# Side-chain changes in a minibinder for a VapC family toxin

The target was a type II toxin-antitoxin system VapC family toxin from the Terrabacteria group.

Target sequence: MAVNFIADTNVVSELMRPQPNDNVIDWFYDHEGCVYLTSITVKELYFGMLRLPEGKRKDRLRQAITGIVMDCSDKTYSFDAFSGYLCAELHEKALSQGRTPTIEDLMIASICKRNDCVLATRNVKDFDYLDIDLVNPFEG

Starting binder sequence: QSAEELRFRLEELLQALRALLRIIEDLGDDDFEKMEELLAIFSEINKEFLAILEELDEEDDDDEDEDFWEAFFEVSREFYEARRKLRKRRRRQ

Here is the predicted structure of the unmutated complex.
């Protein structure tokens, strides 16, 4: 049975760079077909692009994000009501441990938990207390 | 260095990158060491190609430079596909 992954925003952003980190691109090709997005990541990618000054660089990034979103239209998980419940549960646990995660990180973690996915992220320490499976593609 | 000189250099680099890709495509499955060497050479040339593209973006708004961006992504895709195939073959050992 194949393992499914959710790529965090930092992993997807790296894959869109003109010359991505070799470990990240290798990881992606090794798991092609098993990598999912979240609606949270889609929002973060577009927001980052919309903040750029108008010009050719912004236009190229817009095309890249739109292409990925279109290609992953059936591999993008939404934040649904049950994810909301899991998110609230994860948030309470984080606060009880003295941690202050961002709401975006909590939402992504809840979607991972909702869908039994491993989270691929550069920032393992932001998630390692949240009872989800993690991998860091930057570390080979 | 003028935009015209930079574009001339891009044409030279693109020719070299495409020639390397043809050699890589013709290489036998058992030539791992040679393949690694050629991919490393490709990567260094492609870094220079990208650096010049980024310099032109800062100084020039010409639509013709978008053809070079398209070429860059095309040759990069072929490079990563070749790298993927090499890694798969090495894992089978």
């Amino acid at each position: 049975m194949a393992v499914n992954f959710i790529a965090d925003t930092n992993v997807v952003s790296e894959l869109m760079r003109p010359q991505p980190n070799d470990n990240v691109i290798d990881w992606f090709y090794d798991h092609e077909g098993c990598v999912y997005l979240t609606s949270i990541t889609v929002k973060e990618l577009y927001f980052g692009m919309l903040r750029l000054p108008e010009g050719k660089r912004k236009d190229r990034l817009r095309q890249a994000i739109t292409g990925i979103v279109m290609d992953c239209s059936d591999k993008t998980y939404s934040f649904d009501a049950f994810s909301g419940y899991l998110c609230a549960e994860l948030h309470e646990k984080a606060l009880s441990q003295g941690r202050t995660p961002t709401i975006e990180d909590l939402m992504i973690a809840s979607i991972c938990k909702r869908n039994d996915c491993v989270l691929a992220t550069r920032n393992v320490k932001d998630f390692d207390y949240l009872d989800i499976d993690l991998v860091n593609p930057f570390e080979g | 260095q003028s935009a015209e000189e930079l574009r001339f250099r891009l044409e030279e680099l693109l020719q070299a990158l495409r020639a390397l890709l043809r050699i890589i495509e013709d290489l036998g499955d058992d030539d791992f060491e040679k393949m690694e060497e050629l991919l490393a050479i490709f990567s260094e040339i492609n870094k220079e190609f990208l650096a010049i593209l980024e310099e032109l973006d800062e100084e020039d708004d010409d639509d013709e430079d978008e053809d070079f961006w398209e070429a860059f992504f095309e040759v990069s895709r072929e490079f990563y596909e070749a790298r993927r195939k090499l890694r798969k073959r090495r894992r089978r050992q």

Every structure and binding outcome described here was computed rather than measured.

## The binder's loop and neighbouring helices

The first candidate carried D61E in a binder loop, where the aspartate had a backbone hydrogen bond with target K56. It ranked about level with the starting design, which remained the reference, meaning the best design so far. E61 rested against K56, apparently an even exchange that preserved the negative charge.

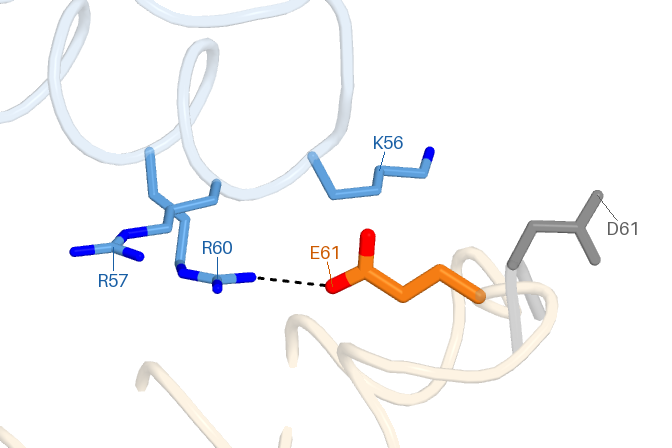
D61E with target K56, R57 and R60, showing the old side chain in gray, the new one in orange and target residues in blue. Only one of the repeated predictions is pictured each time, with dashes for its possible hydrogen bonds; the description keeps to bonds found in a majority of the models.

E81D shortened a helix 3 glutamate that had no persistent target contact. Predicted binding was essentially unchanged, and the change was not kept. The aspartate also found no lasting partner, which probably explained the indifference.

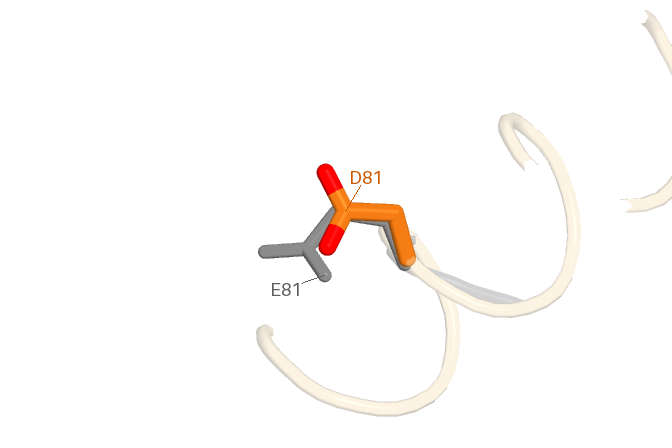
E81D, with no target residue near enough to be drawn.

The next candidate combined L50E, D63P, Y80E and R91N. Binder L50 had lain against target P18 and Q19, and Y80 against target P20, I25 and Y29; D63 had grazed target K56, and R91 had formed a salt bridge with target D30. This candidate ranked far worse and was dropped. It could not be placed reliably on the target. Introducing carboxylates at largely nonpolar contacts was a plausible cause, although no change was isolated.

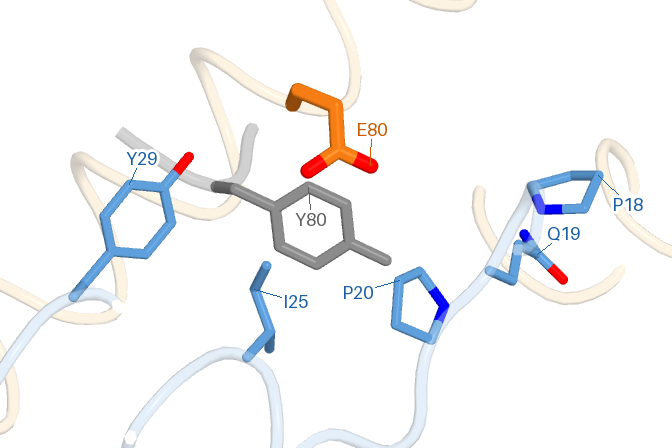
Y80E overlaid on the reference pose, with target P18, Q19, P20, I25 and Y29.

Y80R alone replaced the tyrosine covering target P20, I25 and Y29. Predicted binding was weaker, so tyrosine stayed. Arginine still reached P20 and I25 but lost Y29, and the salt bridges of binder R83, R84 and R87 rearranged. An aromatic ring probably covered this patch better than a flexible, charged chain.

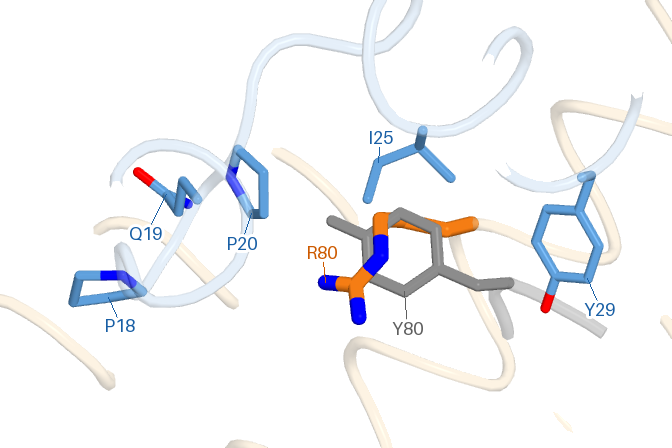
Y80R with target P18, Q19, P20, I25 and Y29.

In helix 2, D57E lengthened an aspartate that formed a salt bridge with target R60. The ranking hardly moved, and the reference stood. Glutamate kept the bridge and also leaned on target R57, suggesting that either acid could serve here.

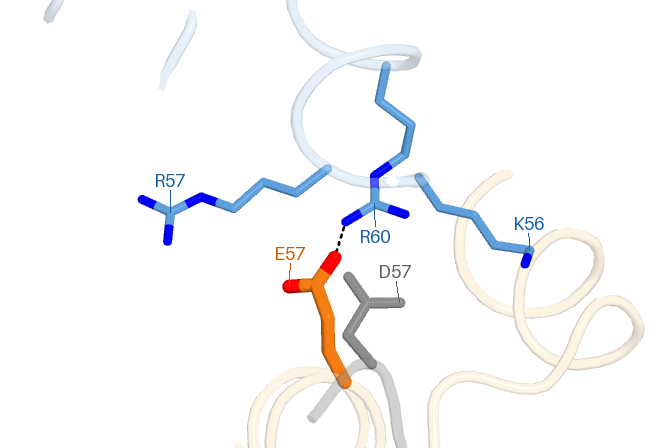
D57E with target K56, R57 and R60.

D57P, D62Y, R87S and R91M were made together. Binder D57 had paired with target R60, D62 had a backbone hydrogen bond with target K56, R87 had bridged target D26 and D30, and R91 had bridged D30. Predicted binding was far weaker, and the set was discarded. No dependable binding mode emerged. Lost charge pairing at both ends of the interface may have contributed, as may proline's tendency to disrupt helices.

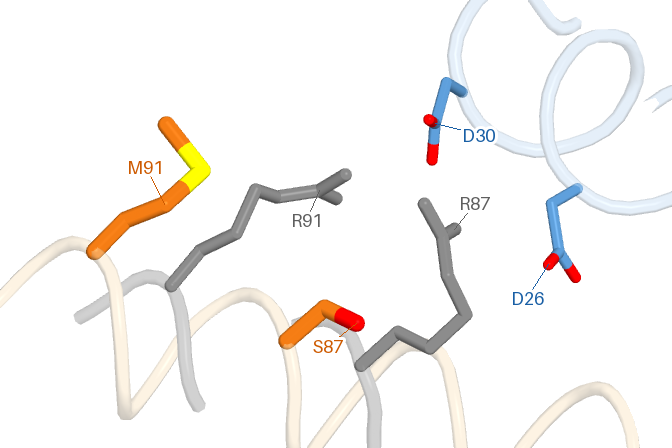
R87S and R91M overlaid on the reference pose, with target D26 and D30.

## Helix 3 and the edges of the interface

R84H replaced a helix 3 arginine that lay against target Y29 and formed a salt bridge with target E32. The candidate was predicted to bind more tightly and became the reference. Histidine contacted target Y29 and D30 and hydrogen-bonded to D30. Elsewhere, binder F73 gained contact with target P18 and binder E81 with Y29, while binder R87 lost its packing against target D26 and its bridge to D30. The compact ring may have let the helix settle more favorably along the target.

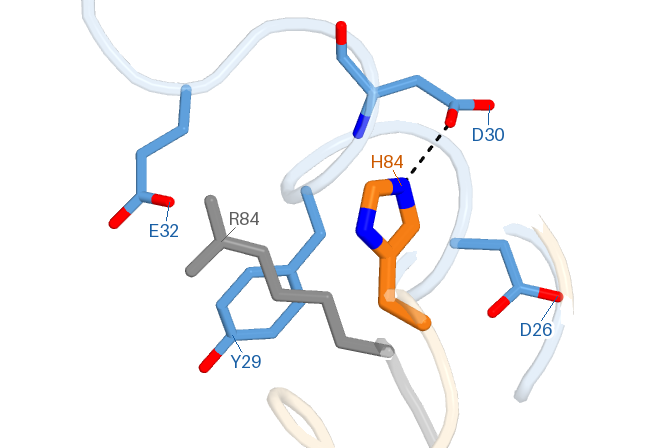
R84H with target D26, Y29, D30 and E32.

D61E was then tried on this reference, in which D61 had no lasting target contact. The candidate ranked about the same and was not retained. Glutamate only brushed target K56, probably too lightly to matter.

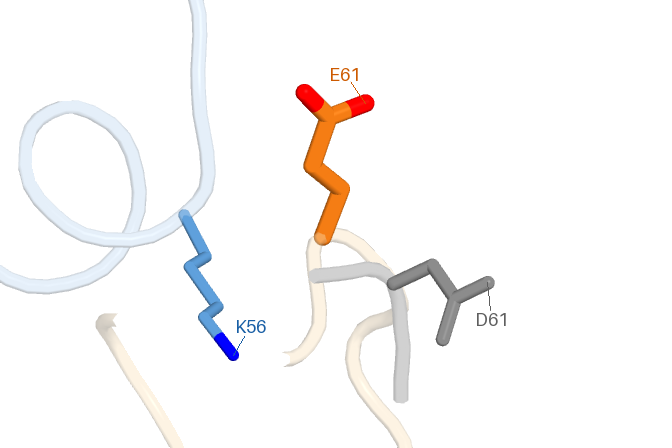
D61E with target K56.

Another candidate carried D57W, F73I, R77N and R87Q. Binder D57 had bridged target K56 and R60, F73 had rested on target P18, R77 had grazed target Y29, and R87 had paired with target D26. It ranked far worse and was set aside. Its placement was uncertain, so no new contacts could be assigned. Removing charges that complemented both the basic and the acidic target patches was one likely contributor.

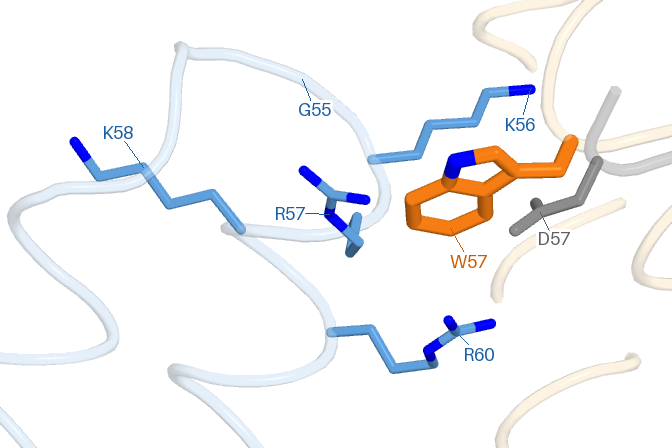
D57W overlaid on the reference pose, with target G55, K56, R57, K58 and R60.

E54Q, D61E, E70A and K88V were introduced together. Binder E70 had lightly touched target Q63, and the others had no consistent contact. Predicted binding was stronger, and all four changes entered the reference. E61 brushed target K56 and the other new residues made no steady contact, but binder R87 regained its packing against target D26 and its bridge to target D30. The new residues' own contacts did not explain the gain, and no single change could be credited.

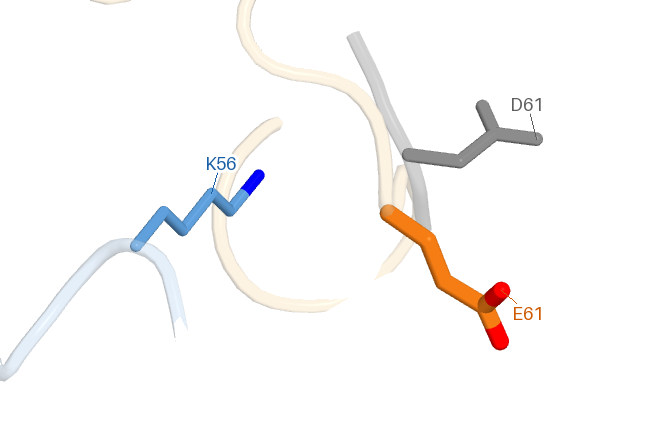
D61E from the combined candidate, with target K56.

## Around target P18, Y29 and the charged flanks

The next candidate combined L50M, D57P, E66M and F72A. Binder L50 had contacted target P18 and Q19, F72 had lain on P18, D57 had bridged target K56 and R60, and E66 had bridged R60. It was predicted to bind far more weakly and was rejected. M50 kept only P18, the other new residues disengaged, and binder Y80 and H84 lost interactions with target Y29. New contacts from binder S76 to P18 and from binder D62 to K56 apparently could not replace the missing salt bridges and aromatic packing.

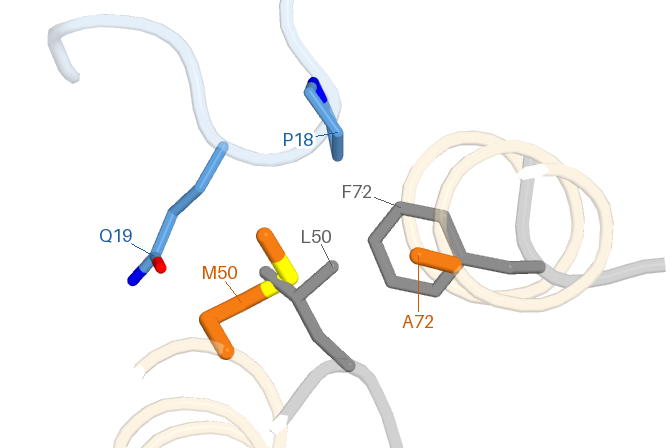
L50M and F72A with target P18 and Q19.

E81D recurred, now that binder E81 lay against target Y29. Predicted binding stayed about the same, and glutamate was retained. Aspartate kept the contact and added a hydrogen bond to Y29, while binder H84 lost the one it had by then formed with the Y29 backbone. These effects may have cancelled.

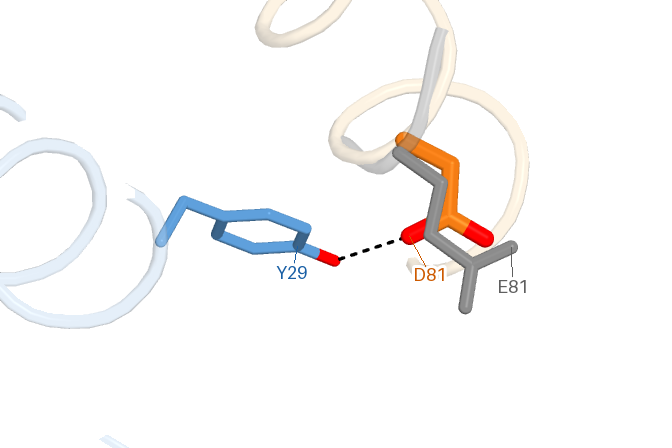
E81D with target Y29.

L50M, F73H, E81D and R83Q came next. Binder L50 had touched target P18 and Q19, F73 had touched P18, E81 had touched target Y29, and R83 had bridged target D22 and D26. The candidate ranked far worse and was not kept. No trustworthy complex was obtained. Since E81D alone had been tolerated, the likelier causes were the lost positive charge, altered packing around P18, or both.

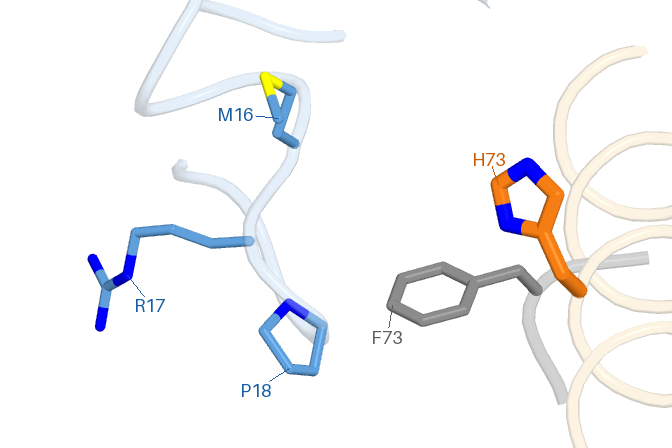
F73H overlaid on the reference pose, with target M16, R17 and P18.

A further candidate carried L6Y, R7K, K47A and D57E. Binder L6 and R7, in helix 1, had no regular target contact; K47 had grazed target Q19, and D57 had bridged target K56 and R60. Predicted binding was weaker, leaving the reference in place. Y6, K7 and A47 made no lasting contacts, and E57 bridged only R60, while K56 engaged binder D62 and D65. Because D57E had been neutral in the starting design, the contacts offered no clear explanation.

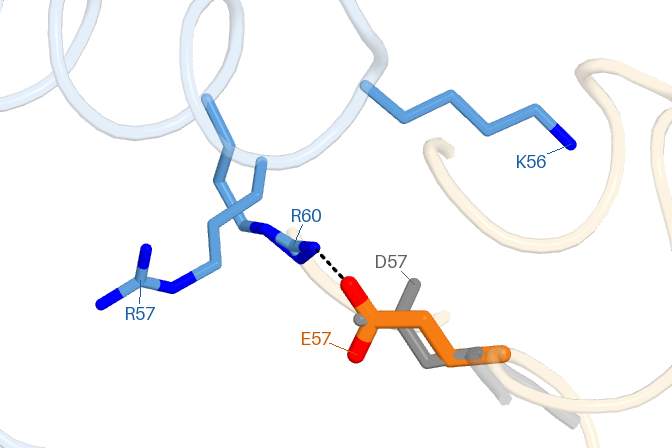
D57E from the combined candidate, with target K56, R57 and R60.

S76Q enlarged a helix 3 serine that had no persistent target contact. The candidate was predicted to bind far more weakly, so serine stayed. The binder could no longer be positioned with confidence. Position 76 lay between binder F72 and Y80 on the binding face, so glutamine may have been too large for the space near target P18.

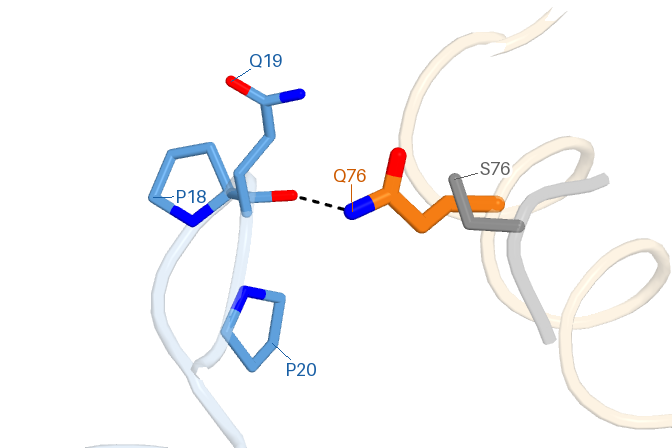
S76Q with target P18, Q19 and P20.

R22D reversed the charge of a binder helix 1 residue without a steady target partner. It ranked level with the reference and was not adopted. Aspartate likewise made no lasting contact, consistent with a position outside the interface.

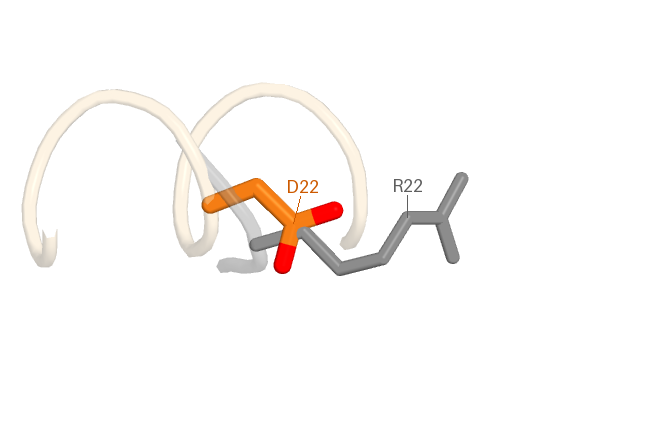
Binder change R22D, with no target residue close enough to be drawn.

D62E, E66N, F73L and R83K were tested together. Binder D62 had brushed target K56, E66 had bridged target R60, F73 had lain on target P18, and R83 had bridged target D22 and D26. The combination ranked far worse and was dropped. E62 gained a backbone hydrogen bond with K56, but N66 only grazed K56 and R60, L73 lost P18, and K83 bridged only D22. Binder D57 also lost its bridge to K56. Several losses probably added up, including that of arginine's broad guanidinium group, which can span neighbouring acids more readily than lysine.

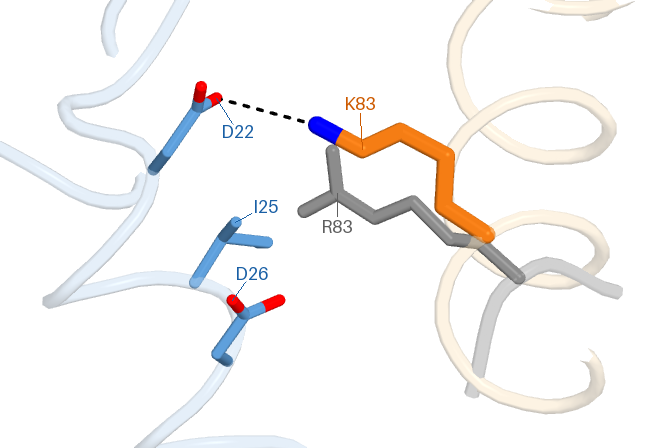
R83K with target D22, I25 and D26.

F73Y added a hydroxyl to the binder ring resting on target P18. Predicted binding was about equal, and phenylalanine was kept. Tyrosine preserved the contact, although binder H84 lost its hydrogen bond to the target Y29 backbone. Either aromatic ring seemed to suit the proline.

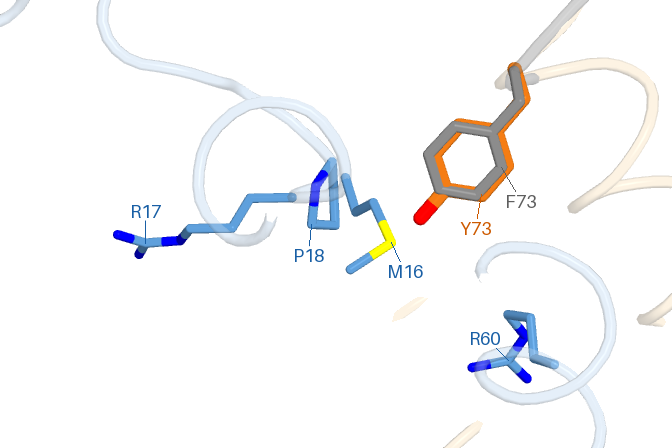
F73Y with target M16, R17, P18 and R60.

## The interface as a whole

The best design carried R84H together with E54Q, D61E, E70A and K88V. It ranked better than the start, and its interface was predicted with confidence.

Final binder sequence: QSAEELRFRLEELLQALRALLRIIEDLGDDDFEKMEELLAIFSEINKEFLAILQELDEEDEDDEDEDFWAAFFEVSREFYEARHKLRVRRRRQ

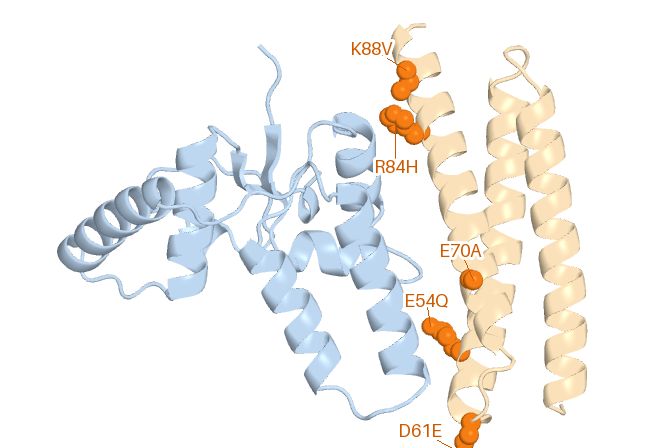
The final complex, with the target in pale blue, the binder in pale orange and side chains that differ from the start as orange spheres.

The predictions favored a nonpolar center between oppositely charged flanks. In the center, binder L50, F72 and F73 covered target P18, with tyrosine also tolerated at 73, and binder Y80 covered target P20, I25 and Y29. Histidine was preferred to arginine at binder position 84, beside Y29, and small serine to glutamine at 76. On one flank, the binder acids D57 and E66 met the basic patch of target K56 and R60, with binder W69 lying against R60. On the other, the binder arginines R83, R87 and R91 met the acidic patch of target D22, D26 and D30.

The predictions disfavored a charged residue at 80, added bulk at 76, and combinations that stripped away salt bridges or packing around P18, although those combinations left the cost of each individual change unresolved.